A tryptophan on a helix, with an arginine beside it, was the landmark of this site on the NifU family protein from a Chlorobiota bacterium. The binder was a 118-residue nanobody, numbered here sequentially along its chain. Every structure and binding effect described below was predicted by computation, and none was measured.

Target sequence: MNNDNVIERIQSILSQIRPTLKKDGGDIEFVRYEEDIGVVEVRFLGQCAQCPMQLMTLRAGVERWLLAGIPSLKRIEAVR

Starting nanobody: QVQLQESGGGLVQAGGSLRLSCAASGYDGPIFAMGWYRQAPGKEREFVAAIFFNGNTKYADSVKGRFTISRDNAKNTVYLQMNSLKPEDTAVYYCAAEGFYPDEPPYWGQGTQVTVSS

Modelled complex:
Amino acid sequence: MNNDNVIERIQSILSQIRPTLKKDGGDIEFVRYEEDIGVVEVRFLGQCAQCPMQLMTLRAGVERWLLAGIPSLKRIEAVR
Amino acid sequence: QVQLQESGGGLVQAGGSLRLSCAASGYDGPIFAMGWYRQAPGKEREFVAAIFFNGNTKYADSVKGRFTISRDNAKNTVYLQMNSLKPEDTAVYYCAAEGFYPDEPPYWGQGTQVTVSS
Repeated sequence: MNNDNVIERIQSILSQIRPTLKKDGGDIEFVRYEEDIGVVEVRFLGQCAQCPMQLMTLRAGVERWLLAGIPSLKRIEAVR
Repeated sequence: QVQLQESGGGLVQAGGSLRLSCAASGYDGPIFAMGWYRQAPGKEREFVAAIFFNGNTKYADSVKGRFTISRDNAKNTVYLQMNSLKPEDTAVYYCAAEGFYPDEPPYWGQGTQVTVSS
């Protein structure tokens, strides 16, 4: 799977989960895929970024979906 | 509230087939995975099969090659096609669903009895 195909799959998965985030007044954006180390950088936006405990739970959900959907991925990183 | 409704259980002779269905309703978000567990009398509930949001599947070793899980996208329903049934497959079969959050407890159906006679 080449880098462009992985990014397309990442965006597809994020699109499937974005409605859940928007219910809580939040959103998420893709920032970067670091192929060499298997890391996806994402940015949480809106109200979901304002509560550390909610953000921790949301991050865990996003990571579970991305790791399950993308075999080459090792983890996500939440960036500011 | 999420509800899971199983159907398709019954009595069948060894070597026969059954198809279980599980319809999800009241769901307020994406479903990470749906699947089937089973529990025979006096035994722990054991994993049978799962289908994930992306279509990937997993099976217990004891059912590989005999059972097939599938999903009907239009009806938010999963199926378990059970072929070459054995008396050891006799159990109550439970549908389960996992939501977005990993810490959220899974949702369970009420179960449907499958009995395989020799």

That pair, the target's W65 and R64, met much of the starting binder. From CDR1, P30 and F32 lay against W65, as did F53 from CDR2, while CDR3 residues 98 to 102 ran past R64. Each trial was built on and compared with the best design so far, the current lead.

## Trial 1: Y101N

Y101N, in CDR3, was predicted to be strongly deleterious. The tyrosine had rested against the target's T57 and L58, with its backbone hydrogen-bonded to R64, and the variant could not be placed reliably. A small polar amide probably could not cover the surface that the ring had.

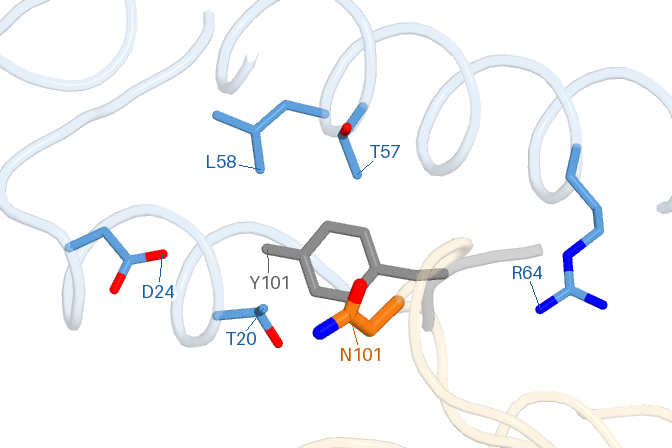
Y101N laid onto the earlier pose near target T57, L58 and R64, with the old side chain gray, the new one orange and target residues blue. Throughout, dashed lines are the polar contacts of just the one model drawn; the description keeps to bonds found in a majority of the models.

## Trial 2: D28N and F53D

With D28N and F53D, the nanobody was far less likely to bind, by the model. D28 had made a salt bridge and a backbone hydrogen bond to the target's K23, and F53 had covered I13 and W65. No dependable complex emerged. Putting a carboxylate against a greasy patch seems costly, but the lost charge at 28 may also have mattered.

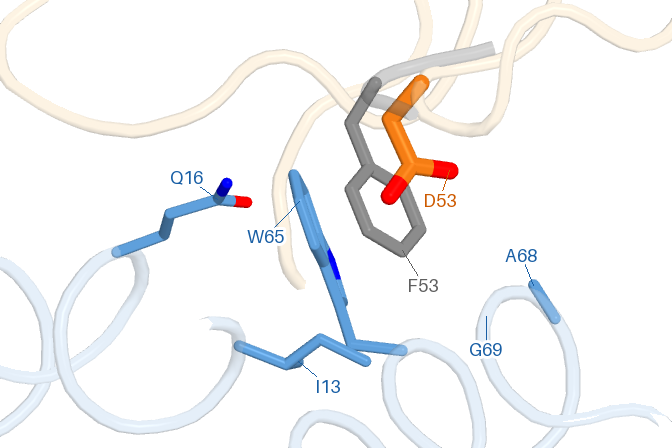
F53D with target I13, W65 and A68.

## Trial 3: D28N and F32V

The CDR1 pair D28N and F32V was predicted to be highly deleterious. F32 had spanned the target's R64, W65 and A68, a reach valine would struggle to match. With the K23 salt bridge also removed and the pose uncertain, neither substitution could be blamed alone.

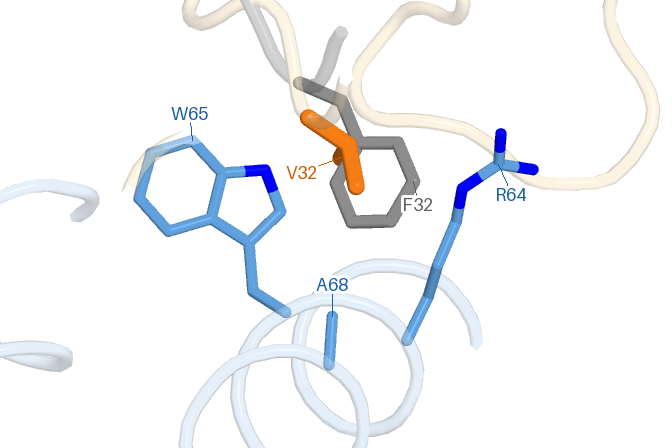
F32V with target R64, W65 and A68.

## Trial 4: E98Q

E98Q was predicted to be about neutral and was not kept. The CDR3 glutamate had formed a salt bridge with the target's R64, whereas glutamine only grazed it. The charge pair apparently contributed little that a neutral polar residue of similar size could not supply.

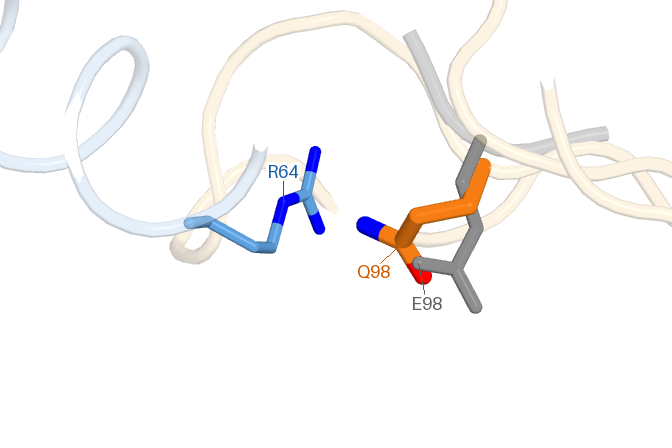
E98Q beside target R64.

## Trial 5: P102D

P102D left the binder less likely to bind, by the model. The CDR3 proline had nestled against the target's A60 and R64; aspartate kept R64 but lost A60, and formed no salt bridge. Proline's compact ring probably both fitted this spot and stiffened the loop.

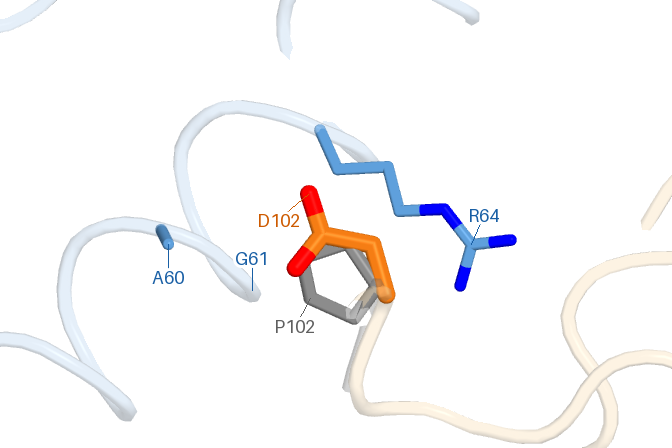
P102D with target A60, G61 and R64.

## Trial 6: N56R

For N56R, in CDR2, the predicted effect was essentially nil, and the current lead stood. Asparagine had only brushed the target's A68, and arginine found no consistent partner, as one might expect at the rim of an interface.

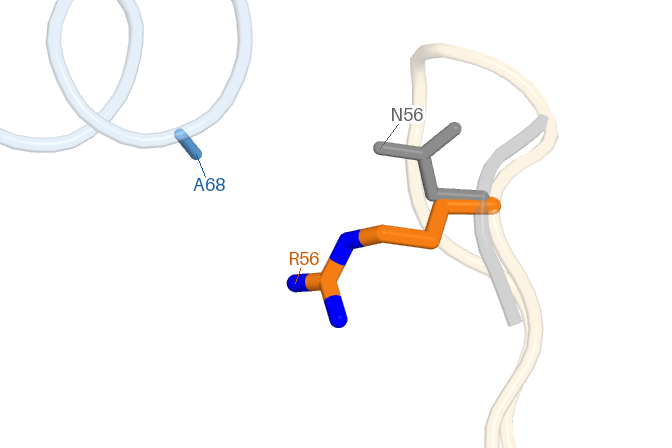
N56R near target A68.

## Trial 7: F53I

F53I was predicted to be beneficial and became the current lead. Isoleucine stayed against the target's W65 but gave up I13. Elsewhere, the binder's N54 settled against A68, Y101 reached D24, and F100 traded G61 and V62 for L21. The gain may have come from this reseating of the loops, since position 53 itself touched less of the target.

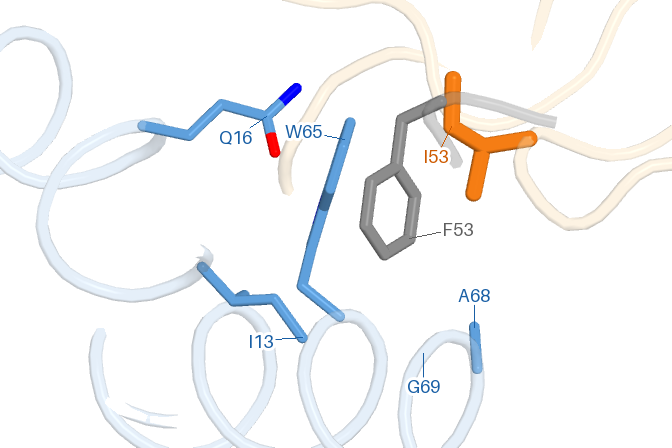
F53I with target I13, W65 and A68.

## Trial 8: P102W

By the model, P102W made binding much less likely. The proline's contacts with the target's A60 and R64 gave way to an ill-defined complex. An indole was presumably too bulky so close to the helix, and the loop lost proline's restraint as well.

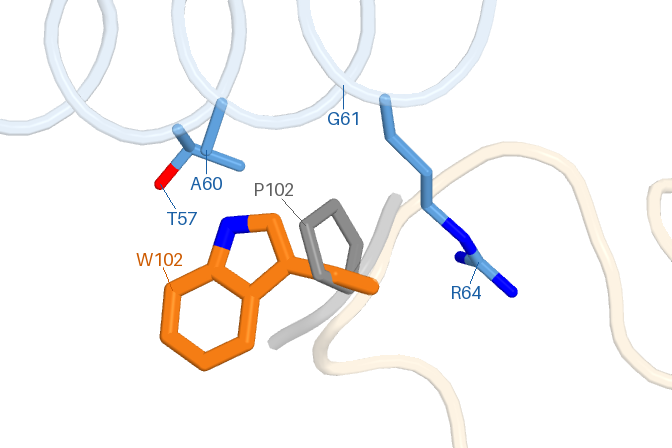
P102W with target T57, A60, G61 and R64.

## Trial 9: I53V and F100H

Together, I53V and F100H were predicted to be severely deleterious, and the model found no convincing placement. F100 had sat among the target's I17, T20, L21 and W65, its backbone hydrogen-bonded to R64 and W65. Polar histidine seems a poor match for that largely hydrophobic pocket, although shortening I53 could also have weakened the contact with W65.

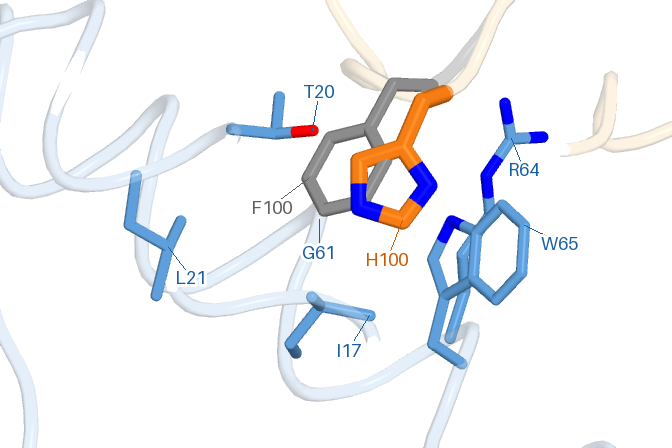
F100H laid onto the earlier pose, among target I17, T20, L21 and W65.

## Trial 10: F32M and I53L

A design carrying F32M and I53L was far less likely to bind, by the model. Both original residues had touched the target's W65, and the variant had no trustworthy pose. Both replacements were hydrophobic, so shape may have mattered, whether the flat ring at 32 or the branching at 53.

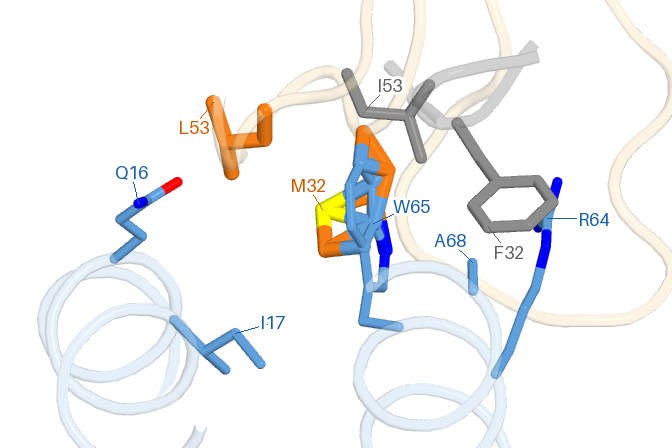
F32M and I53L with target R64, W65 and A68.

## Trial 11: D28N and P102L

The prediction for D28N with P102L was strongly deleterious. In the current lead D28 simply lay against the target's K23, while P102 still met A60 and R64. The variant's position was unresolved. Losing the proline fitted the earlier results at 102, though D28N could have contributed.

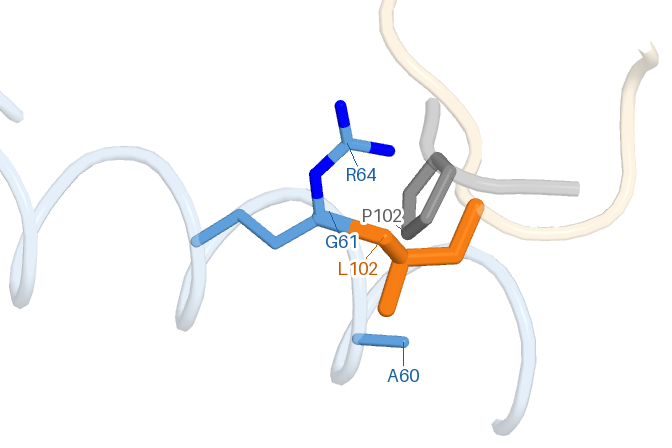
P102L with target A60, G61 and R64.

## Trial 12: E98L

E98L made the nanobody much less likely to bind, by the model. The salt bridge to the target's R64 was removed, and no reliable pose remained. Since glutamine had been tolerated in the starting design, lost charge alone seemed an unlikely cause; the position may need a polar group beside the arginine.

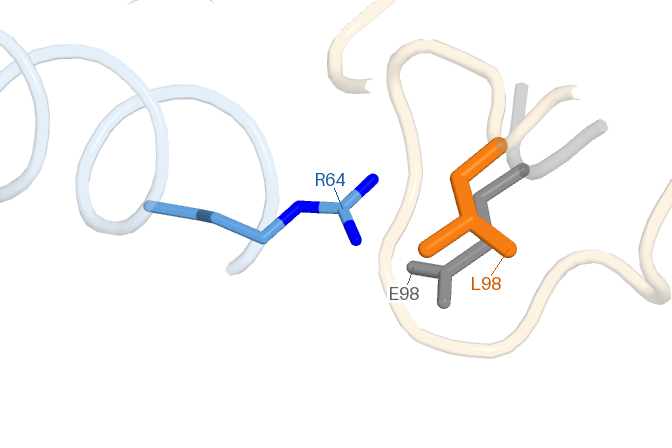
E98L beside target R64.

## Trial 13: P30G and Y101R

Combining P30G with Y101R was predicted to be very deleterious, leaving the docking uncertain. P30 had leaned on the target's W65. Y101 had hydrogen-bonded to D24 and, through its backbone, to R64, while contacting T57, L58 and G61. Arginine might pair with D24 but lacks the aromatic face, and glycine could have loosened CDR1; the effects were not separated.

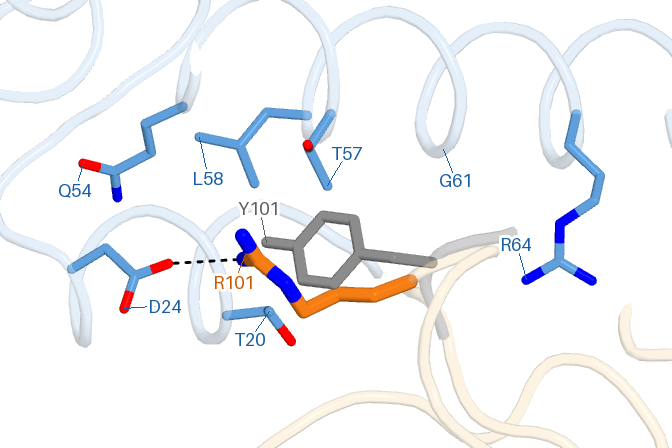
Y101R with target D24, T57, L58, G61 and R64.

## Trial 14: F32M and G99I

F32M and G99I gave a design far less likely to bind, by the model, with no settled pose. The backbone of G99 had hydrogen-bonded to the target's R64, a close approach that a branched side chain could obstruct. The simultaneous loss of the F32 ring from R64, W65 and A68 left the cause ambiguous.

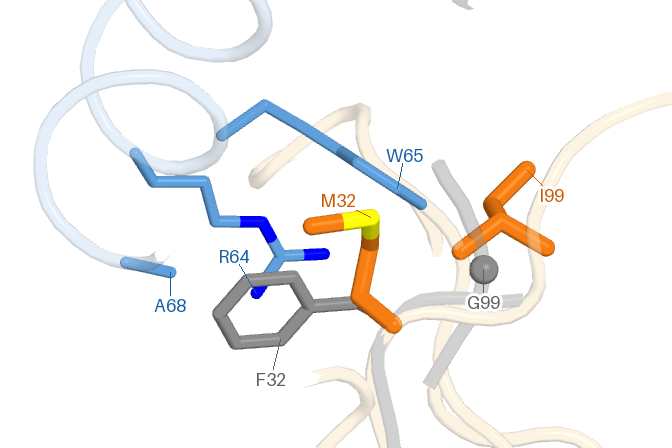
F32M and G99I laid onto the earlier pose, with target R64, W65 and A68.

## Trial 15: I31V and D103Y

I31V plus D103Y was predicted to be heavily deleterious. I31, in CDR1, had only skimmed the target's W65, whereas D103, in CDR3, had hydrogen-bonded to T57. The variant could not be docked with confidence. Swapping a small carboxylate for a large ring looked the more disruptive change, but it was not tested alone.

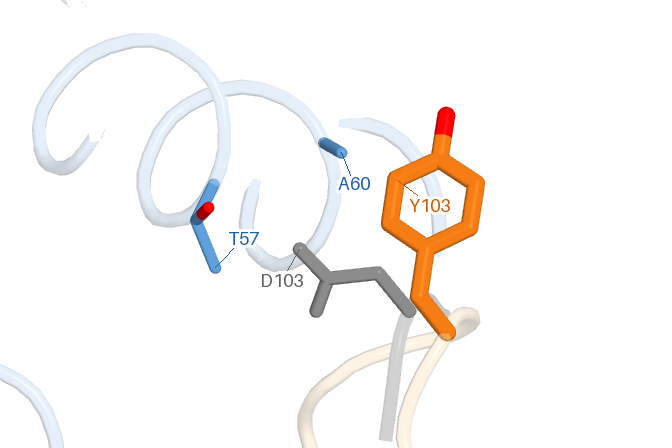
D103Y with target T57 and A60.

## Trial 16: F32I and F100M

After F32I and F100M, binding was much less likely, by the model, and the complex was poorly defined. The two phenylalanines had flanked the target's W65, F32 toward A68 and F100 toward I17 and L21. Hydrophobicity alone apparently did not suffice at one or both positions.

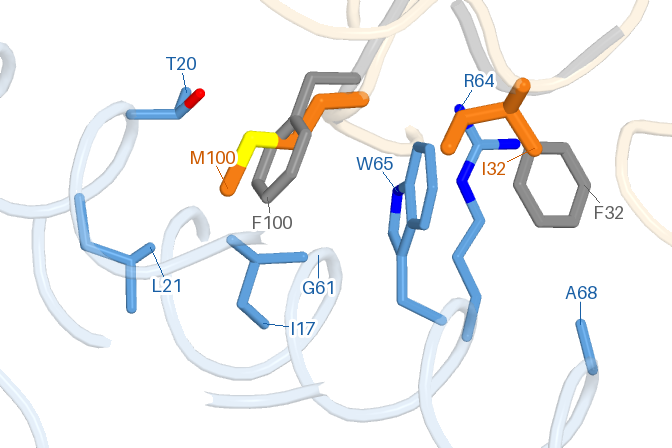
F100M and F32I laid onto the earlier pose, with target I17, L21, R64, W65 and A68.

## Trial 17: I53Y and N54L

The CDR2 pair I53Y and N54L was predicted to be strongly beneficial and became the current lead. Tyrosine kept the contact with the target's W65. Where asparagine had met only A68, leucine reached I13, W65 and A68. F100 lost its backbone hydrogen bond to R64. Fuller burial of the hydrophobic patch plausibly outweighed that loss, though the credit belonged to the pair.

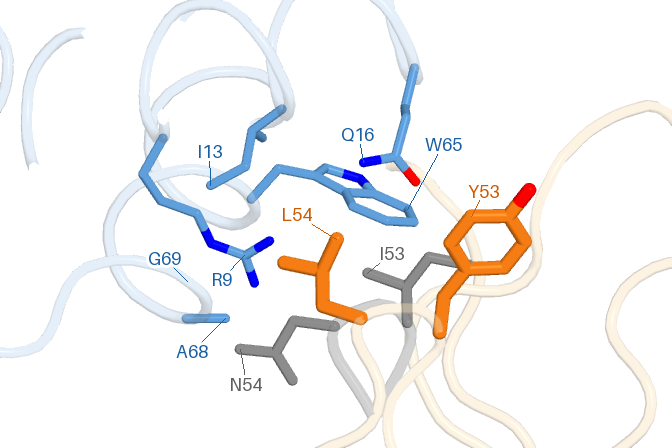
N54L and I53Y, with the old binder laid onto the new pose, near target I13, W65 and A68.

## Trial 18: L54K and P102F

L54K with P102F was predicted to be sharply deleterious, and no credible pose was found. Lysine brought a charge to the position facing the target's I13, W65 and A68, while phenylalanine replaced the compact proline at A60 and R64. Either could have been responsible.

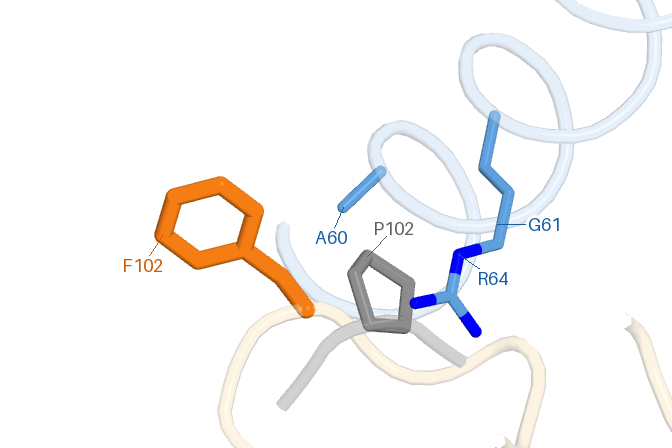
P102F laid onto the earlier pose, with target A60, G61 and R64.

## What the target wants

The best design came from trial 17 and differed from the start by F53Y and N54L. It was far more likely to bind, by the model, and its interface was confidently predicted.

Final nanobody: QVQLQESGGGLVQAGGSLRLSCAASGYDGPIFAMGWYRQAPGKEREFVAAIFYLGNTKYADSVKGRFTISRDNAKNTVYLQMNSLKPEDTAVYYCAAEGFYPDEPPYWGQGTQVTVSS

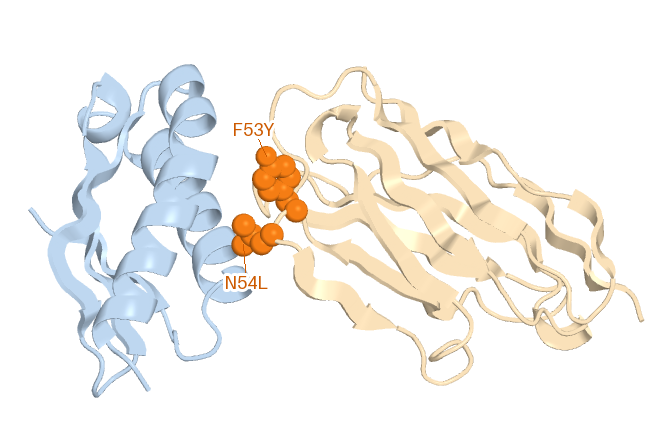
The whole final complex, with the target pale blue, the binder pale orange and side chains that differ from the start as orange spheres.

The predictions favored surrounding the target's W65 with hydrophobic side chains: the binder's P30, F32 and F100, with Y53 and L54 extending the cover to I13. Aromatic rings appeared preferable at 32 and 100, though both were changed only in paired substitutions. Along R64, the model favored a polar residue at 98, not necessarily charged, glycine at 99 and proline at 102. Y101 supplied a ring against T57 and L58 and a hydrogen bond to D24. At the edges, D103 bonded to T57 and D28 paired with K23, although their separate worth was untested.

The predictions argued against charge facing the hydrophobic patch, leucine at 98, loss of the tyrosine at 101, and bulky or acidic replacements for P102.